# Pairing a strand with a mixed aromatic and polar groove

The target is an SCP domain-containing protein from bacteria, and the sequence shown may be only one domain of it. Its binding site poses a mixed chemical problem. One target strand, roughly Y73 to A79, offers backbone groups that want hydrogen-bonding partners. Around it lie aromatic and nonpolar surfaces (F49, Y81, W91, P120, Y121) and polar or charged groups (S50, H51, S94, H97, R99, N100). A binder has to satisfy the backbone, cover the greasy patches and still give the polar groups suitable company.

Target sequence: MLRLTNEARSVARTCGDTAYPAVPPVMGDGRLDAAADAHAVDMGTRAYFSHTSLDGRSPGDRITAAGYAWRTYGENIAAGYGSPGAVVQGWLASAGHCRNLMNPAFTQLGVGHADVPGSPYGDYWVQNFATPAA

The binder is a 91-residue minibinder. Its first strand, I46 to Q52, runs beside the target strand, its second helix reaches toward the target's F49, P120 and Y121, and a later loop approaches S94.

Starting design: RRELIRELSRLNRQFRRAGRADVFEQAVFQIAQERARRRGRRPPPIIFFYRQDDDGDPLSEIDFSQIDLSEEDLEELLEILQELYEAVLNQ

Backbone model:
């Protein structure tokens, strides 16, 4: 997902009614990956779909708990896409998700995926975008 | 259809201000699954987003154009959420 996200960011595009130039690539981060992957697994194995974890944590709380001190963050979640390409295309087709992807304020990205056979949706996907406090 | 989506968006902000965005999101998730079940199909993909706005306040909306729900489903969702919001206020 990181490479596909940066391919999308490398091209000028319009998200809904908002025009974006090509923007710098985001850097991967292991702490953001840990937060994103844990949330994808949690949603799939406990059969829920929300930015709020069952323990009440927000995306910012999860990122902080993973050791990442953020200045700002955004999260895209998805269920039911069969590939990284499909989910990135799905997010780009939605104005709000597209704006997260193209936001020049975000400098780093963590990605998560869970394949949960037997769940209604099967696959759960998370992007955690952030900019560090320092 | 646009009016229903505006009403749902306003209600989402109300649930979010009450600290119960989870209730709104779960209701959308459940009704999408129920519609697919009634049609004898697996549910189509579903997506949510979240970010802070320019003032640092959270922004979260659901793009209903990306969810296979009819106007009747959206009306049912709105009625359910209005009742759930009243229950949230009584907590």
């Amino acid at each position: 997902m990181l490479r596909l996200t940066n391919e999308a960011r490398s091209v000028a595009r319009t998200c809904g009614d908002t025009a974006y130039p090509a923007v710098p690539p985001v850097m991967g981060d292991g702490r953001l990956d840990a937060a994103a992957d844990a949330h994808a697994v949690d949603m799939g194995t406990r059969a829920y779909f929300s930015h709020t974890s069952l323990d009440g944590r927000s995306p910012g709380d999860r990122i902080t708990a993973a050791g990442y001190a953020w200045r700002t963050y955004g999260e895209n979640i998805a269920a039911g896409y069969g590939s990284p390409g499909a989910v990135v295309q799905g997010w780009l087709a939605s104005a709000g998700h597209c704006r997260n992807l193209m936001n020049p304020a975000f400098t780093q990205l963590g990605v998560g995926h869970a394949d949960v056979p037997g769940s209604p949706y099967g696959d759960y996907w998370v992007q955690n975008f952030a900019t560090p406090a320092a | 259809r646009r009016e229903l989506i505006r009403e749902l968006s306003r209600l989402n902000r109300q649930f979010r201000r009450a600290g119960r965005a989870d209730v709104f999101e779960q209701a959308v998730f459940q009704i999408a699954q129920e519609r697919a079940r009634r049609r004898g199909r697996r549910p189509p993909p579903i997506i949510f987003f979240y970010r802070q706005d320019d003032d640092g306040d959270p922004l979260s909306e659901i793009d209903f154009s990306q969810i296979d729900l009819s106007e009747e489903d959206l009306e049912e969702l709105l009625e359910i959420l209005q009742e759930l919001y009243e229950a949230v206020l009584n907590q």

All structures and rankings here are computed predictions, not laboratory results. Each trial is compared with the reference, the best-ranked design so far, and an edit is kept only if the predicted ranking improves.

## Trial 1: F48E and Q66V

F48 sits mid-strand in the binder, against the target's F49, H51 and I77, with backbone hydrogen bonds to I77 and H97. Q66, in a loop, rests against S94. The edits put a negative charge at 48 and a small nonpolar group at 66.

The pair ranks worse, so the reference stands. E48 keeps its neighbors, but V66 leaves S94, and the binder's E25 loses a hydrogen bond to the backbone of H51. A likely reason is that a charged group sits poorly beside the target's F49 and I77, though the two edits are not separated.

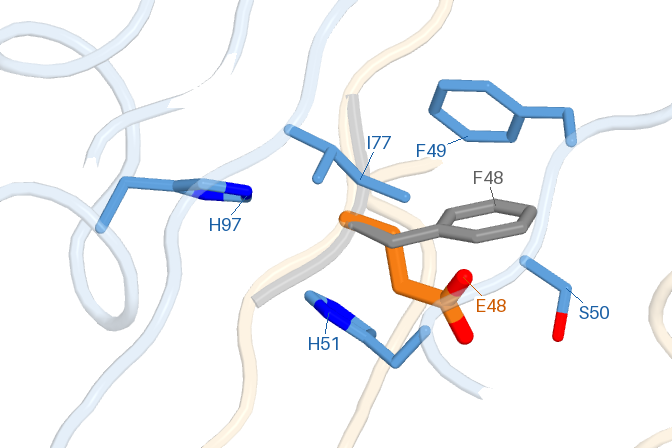
F48E beside target residues F49, S50, H51, I77 and H97, with the old side chain gray, the new one orange and the target's residues blue. Each close-up shows one of several predicted models, with close polar atoms joined by dashes; the text counts only contacts that most of the models share.

## Trial 2: E25V and I46M

E25, on the second helix, hydrogen-bonds to S50 and to the backbone of H51. I46 opens the strand, touching the target's F49, A79 and Y121 and pairing with A79 backbone to backbone. Valine removes a charge; methionine swaps one nonpolar side chain for a more flexible one.

This double edit ranks far worse and is dropped. The model gives no trustworthy placement for either new residue, so there are no contacts to compare. Valine cannot replace the side-chain hydrogen bonds of E25, which may contribute, but the share of each edit is unknown.

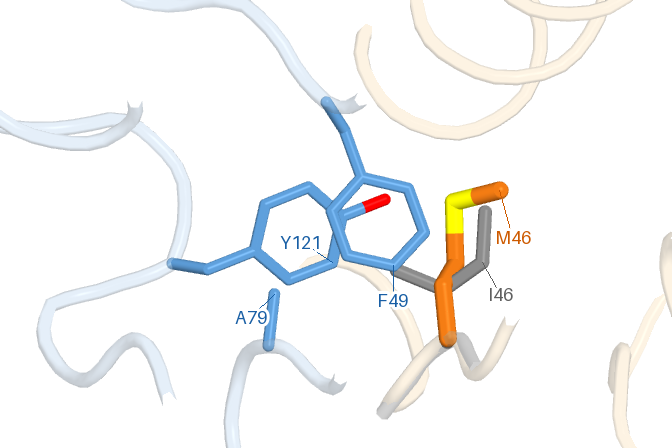
I46M near target residues F49, A79 and Y121.

## Trial 3: F49T

The binder's F49 lies against G96 and H97, while its backbone hydrogen-bonds to H51 and H97. Threonine is smaller and carries a hydroxyl.

The reference holds: F49T ranks worse. T49 keeps the old contacts and adds side-chain hydrogen bonds to N76, N100 and the backbone of E75. Meanwhile the neighboring R51 loses its hydrogen bond to the backbone of G96. The extra polar contacts probably do not repay the loss of a large aromatic ring.

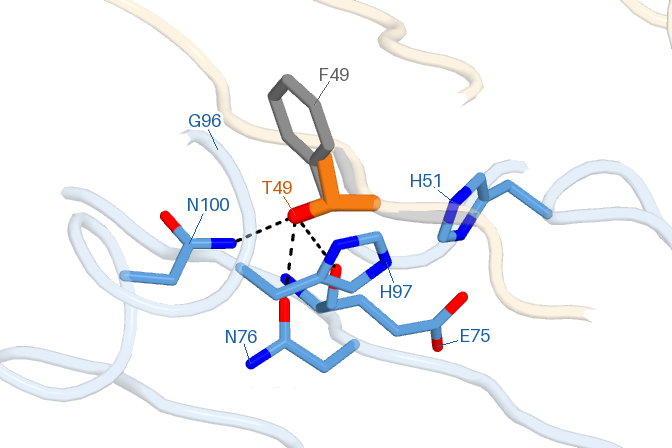
F49T among target residues H51, E75, N76, G96, H97 and N100.

## Trial 4: Q33Y

Q33, on the second helix, touches the target's P120 and Y121 through a flexible polar side chain. Tyrosine brings an aromatic ring with a hydroxyl.

Q33Y ranks better and becomes part of the reference. Y33 meets the same two residues, and nearby Q26 gains contact with Y48 and a side-chain hydrogen bond to the backbone of the target's F49. An aromatic ring is plausibly a better match than an amide for a proline and a tyrosine.

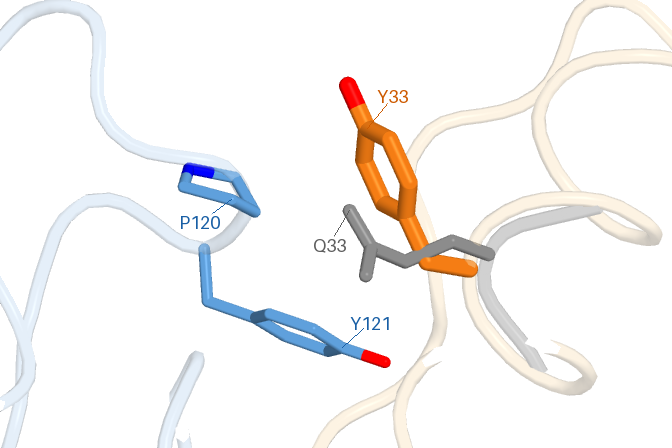
Q33Y facing target residues P120 and Y121.

## Trial 5: Q52I

At the far end of the binder's strand, Q52 touches W70 and Y73. Isoleucine is nonpolar and gives up the amide.

With this edit the design again ranks better, and I52 is carried forward. I52 stays against Y73 and now pairs with it backbone to backbone, although contact with W70 goes and Y50 loses a hydrogen bond to Y73. The likely gain is a nonpolar side chain beside an aromatic ring.

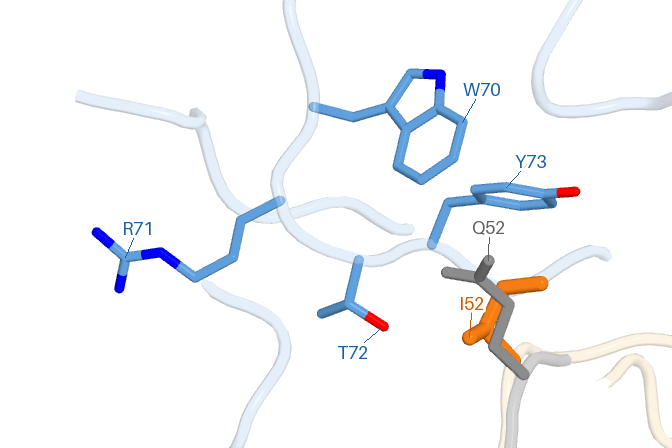
Q52I alongside target residues W70, R71, T72 and Y73.

## Trial 6: F49Y and R51E

The binder's F49 still lies against G96 and H97. R51 hydrogen-bonds to N100 and to the backbone of G96, but sits close to R99, which has the same charge. One edit adds a hydroxyl to the ring; the other reverses a charge.

The pair ranks far worse, leaving the reference unchanged. Y49 keeps its contacts and gains a hydrogen bond to R99, yet E51 makes only slight contact with Y73, G74 and N100. Losing the arginine's hydrogen bonds probably costs more than easing the like charges gains, but F49Y may also share in the drop.

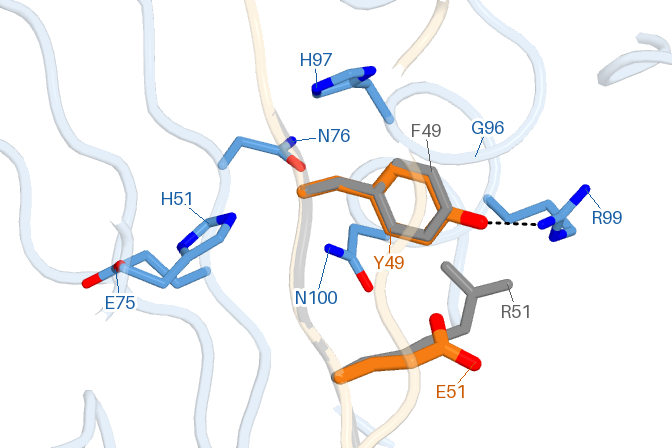
F49Y and R51E near target residues H51, E75, N76, G96, H97, R99 and N100.

## Trial 7: A32V

A32, on the second helix, only grazes Y121. Valine is slightly larger and equally nonpolar.

There is no real change in rank, and the alanine stays. V32 makes the same slight contact with Y121, so the small increase in size apparently reaches little that is new.

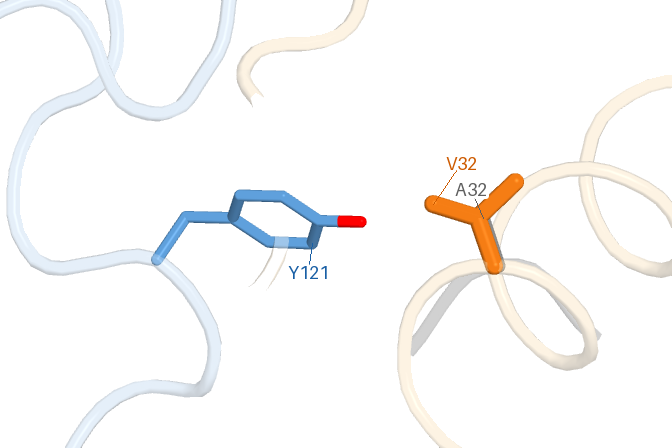
A32V near target residue Y121.

## Trial 8: F49N

This edit returns to the binder's F49, in contact with G96 and H97 and hydrogen-bonded through its backbone to H51 and H97. Asparagine is small and polar.

F49N ranks far worse and is not kept. N49 retains those contacts, while R51 no longer rests against N100. Replacing an aromatic ring with a small amide is the likely problem, though the contacts alone do not account for so large a drop.

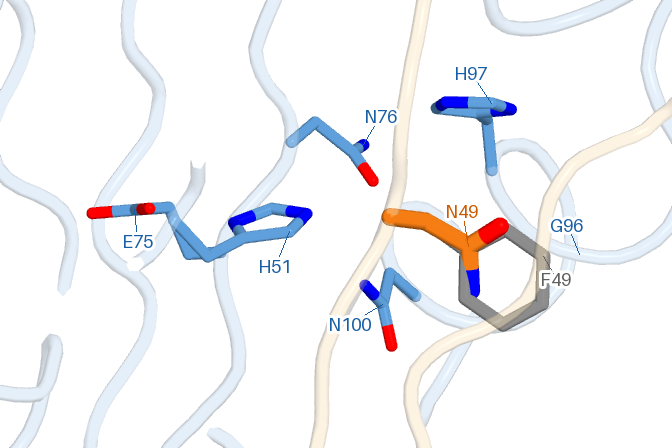
F49N among target residues H51, E75, N76, G96, H97 and N100.

## Trial 9: P45K and I46L

P45 precedes the strand and touches G80 and Y81. Beside it, I46 covers the target's F49 and Y121 and pairs with the backbone of A79. The edits bring a long, positively charged side chain at 45 and a differently shaped nonpolar one at 46.

Together they rank better, and both enter the reference. K45 and L46 keep the contacts of the residues they replace. Elsewhere, the backbone of P44 gains a hydrogen bond to Y121 and I52 gains contact with W70, while Y33 leaves Y121. These contacts do not show which edit helps, or whether both do.

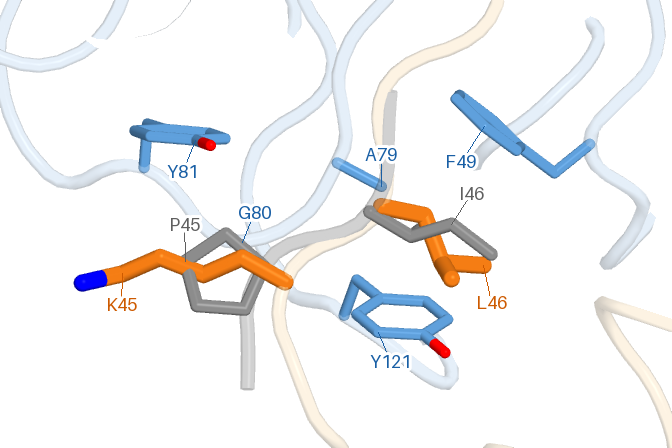
P45K and I46L near target residues F49, A79, G80, Y81 and Y121.

## Trial 10: L46Q and F48L

L46 covers the target's F49 and Y121 and pairs with A79. F48 lies against F49, H51 and I77 of the target, with backbone hydrogen bonds to H51, H97 and I77. Here the first becomes polar and the second loses its ring.

The result ranks far worse, and the reference is untouched. Q46 now meets only Y81, and L48 meets A78, Y81 and H97; both lose their backbone hydrogen bonds. A polar amide is probably a poor substitute among the aromatic residues near 46, but F48L may be just as costly.

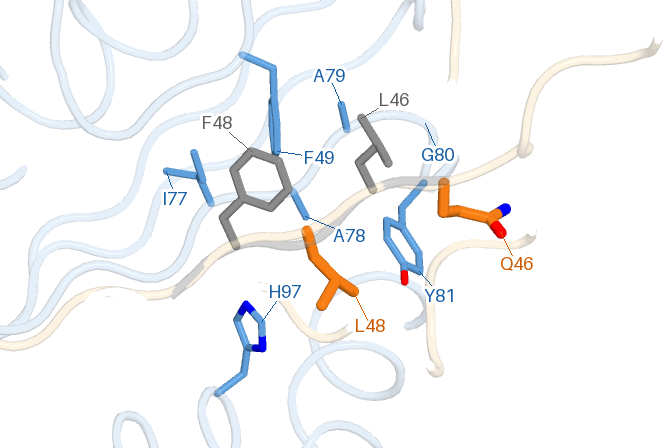
L46Q and F48L near target residues F49, I77, A78, A79, G80, Y81 and H97.

## Trial 11: F29L and L46N

F29, on the second helix, touches A47, Y48, F49, P120 and Y121 of the target. L46 is the strand residue beside F49 and Y121. Leucine keeps position 29 nonpolar without the ring; asparagine makes position 46 polar.

Once more the design ranks far worse, and neither edit is kept. No reliable placement is predicted for the new residues, so their contacts cannot be read. A polar group at 46 is a plausible contributor, with the effect of F29L unresolved.

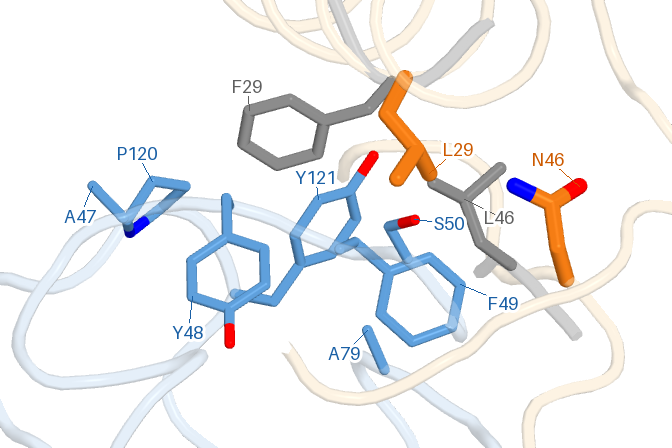
F29L and L46N, laid onto the earlier design's pose, near target residues A47, Y48, F49, S50, A79, P120 and Y121.

## Trial 12: A87E

A87 is on the third helix and has no lasting contact with the target. Glutamate adds size and a negative charge.

The two designs rank about the same, so the alanine remains. E87 makes no lasting contact either, which fits a position away from the interface.

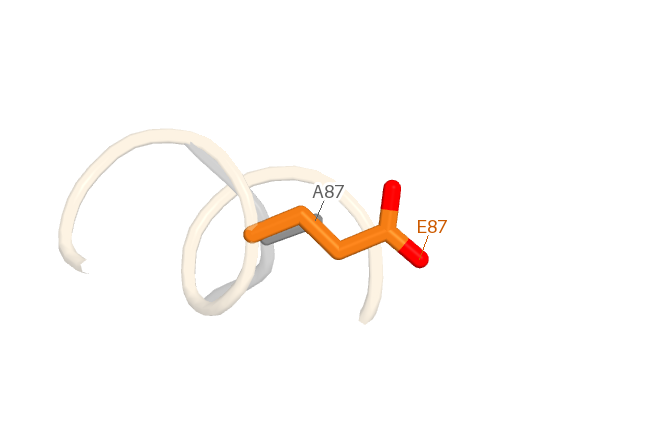
A87E on the binder's third helix, with no target residue close enough to be drawn.

## Trial 13: F29M and L46I

F29 spans the target's A47, Y48, F49, P120 and Y121; L46 touches F49 and Y121 and pairs with A79. Methionine is flexible and has no ring, while isoleucine is what the starting design carried at 46.

This combination ranks far worse and is set aside. M29 keeps most contacts and adds a backbone hydrogen bond to Y121; I46 adds contact with A79. P44 loses its backbone hydrogen bond to Y121, and K45 leaves G80. These modest shifts do not explain the size of the drop.

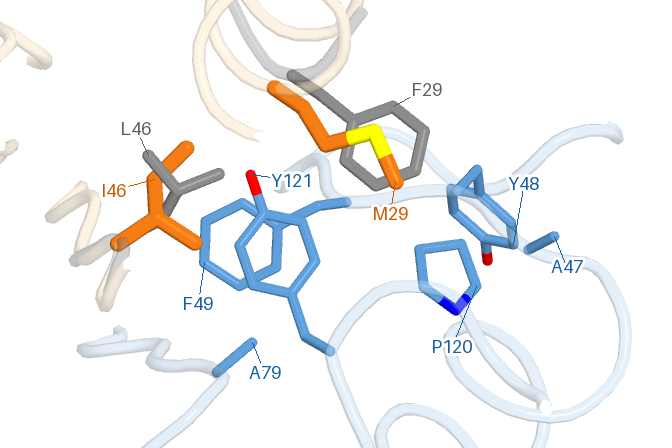
F29M and L46I near target residues A47, Y48, F49, A79, P120 and Y121.

## Trial 14: Y50F

Y50 lies against H51, P59 and Y73, pairs with the backbone of E75 and makes a backbone hydrogen bond to N100. Phenylalanine removes only the hydroxyl.

Y50F ranks about the same, and the tyrosine stays. F50 preserves all of those contacts and adds a backbone hydrogen bond to H51, though I52 loses W70 and T72. The ring appears to matter more than the hydroxyl.

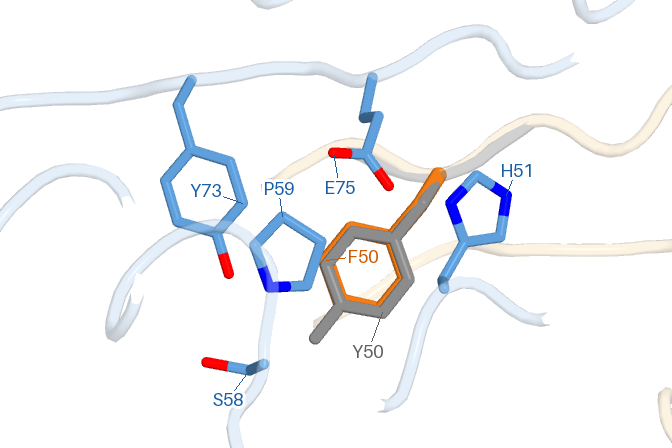
Y50F near target residues H51, S58, P59, Y73 and E75.

## Trial 15: F49M and D63E

The binder's F49 rests against G96 and H97. D63, in the later loop, hydrogen-bonds to S94. Methionine has no ring, and glutamate is a longer side chain with the same charge.

As a pair they rank far worse and are not adopted. M49 keeps its neighbors and adds N100, and E63 keeps its hydrogen bond to S94. R51, however, loses its hydrogen bonds to N100 and the backbone of G96. The missing ring at 49 is a likely cause, but this trial does not isolate it.

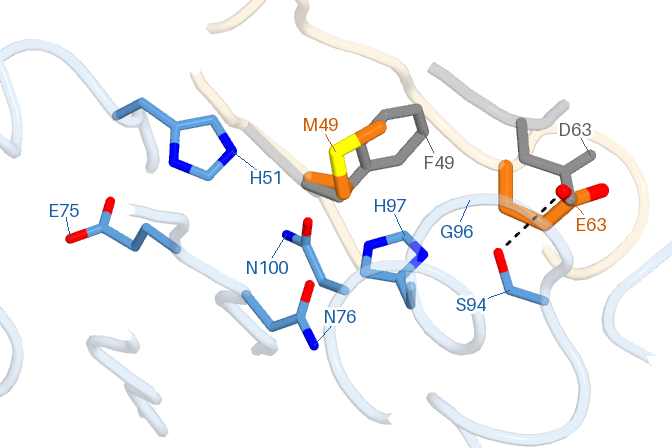
F49M and D63E near target residues H51, E75, N76, S94, G96, H97 and N100.

## Trial 16: F29G and D63E

F29 touches A47, Y48, F49, P120 and Y121 of the target, and D63 hydrogen-bonds to S94. Glycine removes the whole side chain at 29; glutamate again lengthens the one at 63.

The pair ranks better, and both edits join the reference. G29 keeps only a backbone hydrogen bond to Y121, while Y33 regains contact with Y121. E63 hydrogen-bonds to S94 and to the backbones of A95 and G96. The longer acid's added reach may help, but why losing the ring at 29 is tolerated remains unexplained.

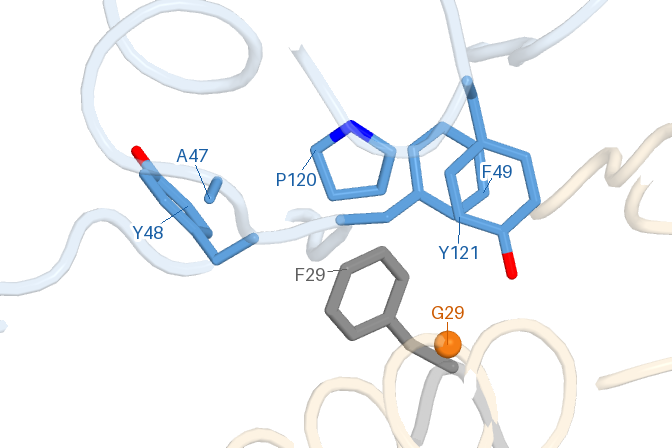
F29G near target residues A47, Y48, F49, P120 and Y121.

## Trial 17: I47S and Y50F

I47 touches A78, Y81, W91 and H97. Y50 meets H51, P59 and Y73 and pairs with E75. Serine is small and polar; phenylalanine drops the hydroxyl, as in trial 14.

These edits rank worse, and the reference keeps both original residues. S47 loses Y81 and W91, and F50 loses P59. Because Y50F alone made little difference against an earlier reference, the loss of nonpolar bulk at 47 is the likelier cause.

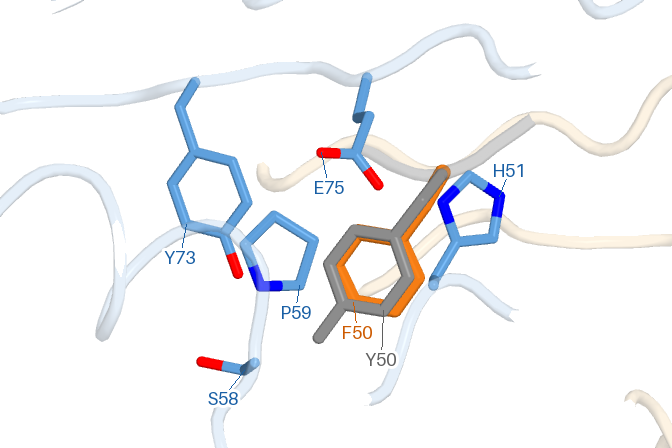
Y50F near target residues H51, S58, P59, Y73 and E75.

## Trial 18: D22N

D22, on the second helix, rests against T52. Asparagine is similar in size but uncharged.

Rank is essentially unchanged, so the aspartate remains. N22 keeps the same contact with T52, suggesting that the charge adds little here.

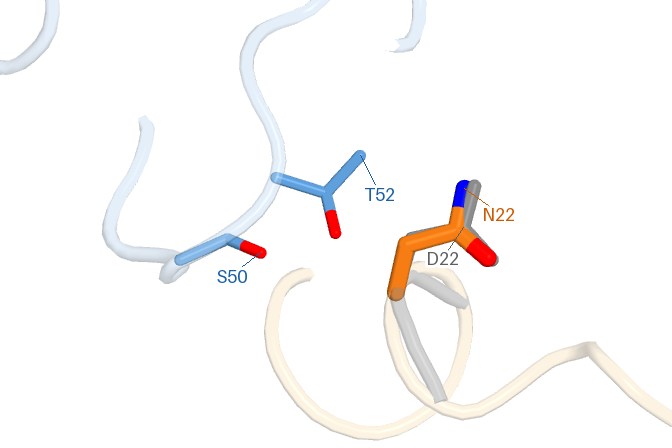
D22N near target residues S50 and T52.

## Trial 19: L46W and F48P

L46 covers the target's F49 and Y121 and pairs with A79. F48 touches F49, H51 and I77 and makes backbone hydrogen bonds to H51, H97 and I77. Tryptophan is much bulkier, and proline limits backbone hydrogen bonding.

The double edit ranks far worse and is rejected. Neither residue has a dependable predicted position. Proline's limited hydrogen bonding is a plausible cause in a paired strand, but the effect of tryptophan cannot be told apart.

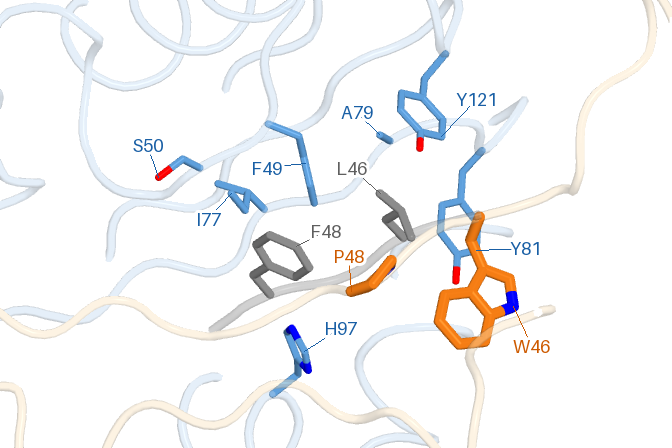
L46W and F48P, laid onto the earlier design's pose, near target residues F49, S50, I77, A79, Y81, H97 and Y121.

## The overall best design

The design from trial 16 finishes as the best, and it is predicted to rank far better than the start. It carries F29G, Q33Y, P45K, I46L, Q52I and D63E.

Final design: RRELIRELSRLNRQFRRAGRADVFEQAVGQIAYERARRRGRRPPKLIFFYRIDDDGDPLSEIEFSQIDLSEEDLEELLEILQELYEAVLNQ

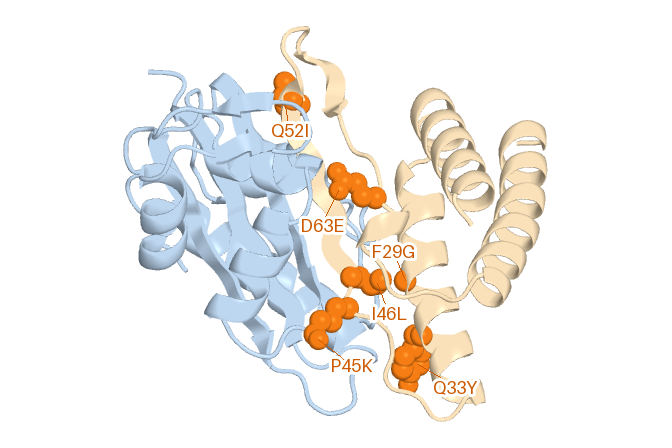
The whole final complex, with the target pale blue, the binder pale orange and the side chains that differ from the start shown as orange spheres.

## What this target wants from a binder

The predictions favor a binder strand, positions 46 to 52, that pairs with the target strand while placing mostly nonpolar side chains around it. Position 49 gives the clearest warning: threonine and asparagine each rank lower alone, and tyrosine and methionine do so in pairs. Phenylalanine is the one to keep. Phenylalanine also looks best at 48, where glutamate, leucine and proline all rank lower, though always alongside another edit.

Position 46 favors a nonpolar side chain of moderate size. Leucine is in the best design, but it arrived with P45K, and every other change there was also paired. Position 47 probably needs nonpolar bulk for Y81 and W91. At 50, an aromatic ring suffices, with or without the hydroxyl. Isoleucine at 52 and tyrosine at 33 are the best-supported gains, since each was tested alone.

Polar contacts matter at the edges. Arginine at 51 and glutamate at 25 make hydrogen bonds worth preserving, though their replacements were tested only in pairs. Glutamate at 63 reaches S94 and the neighboring backbone, but it ranks better only together with F29G. Position 29 is puzzling: glycine appears in the best design, while leucine and methionine sit in pairs that rank far worse.

The predictions advise against polar or charged groups in the nonpolar part of the strand, and against trading the ring at 49 for extra hydrogen bonds. Positions 22, 32 and 87 offer little leverage in the single edits tried.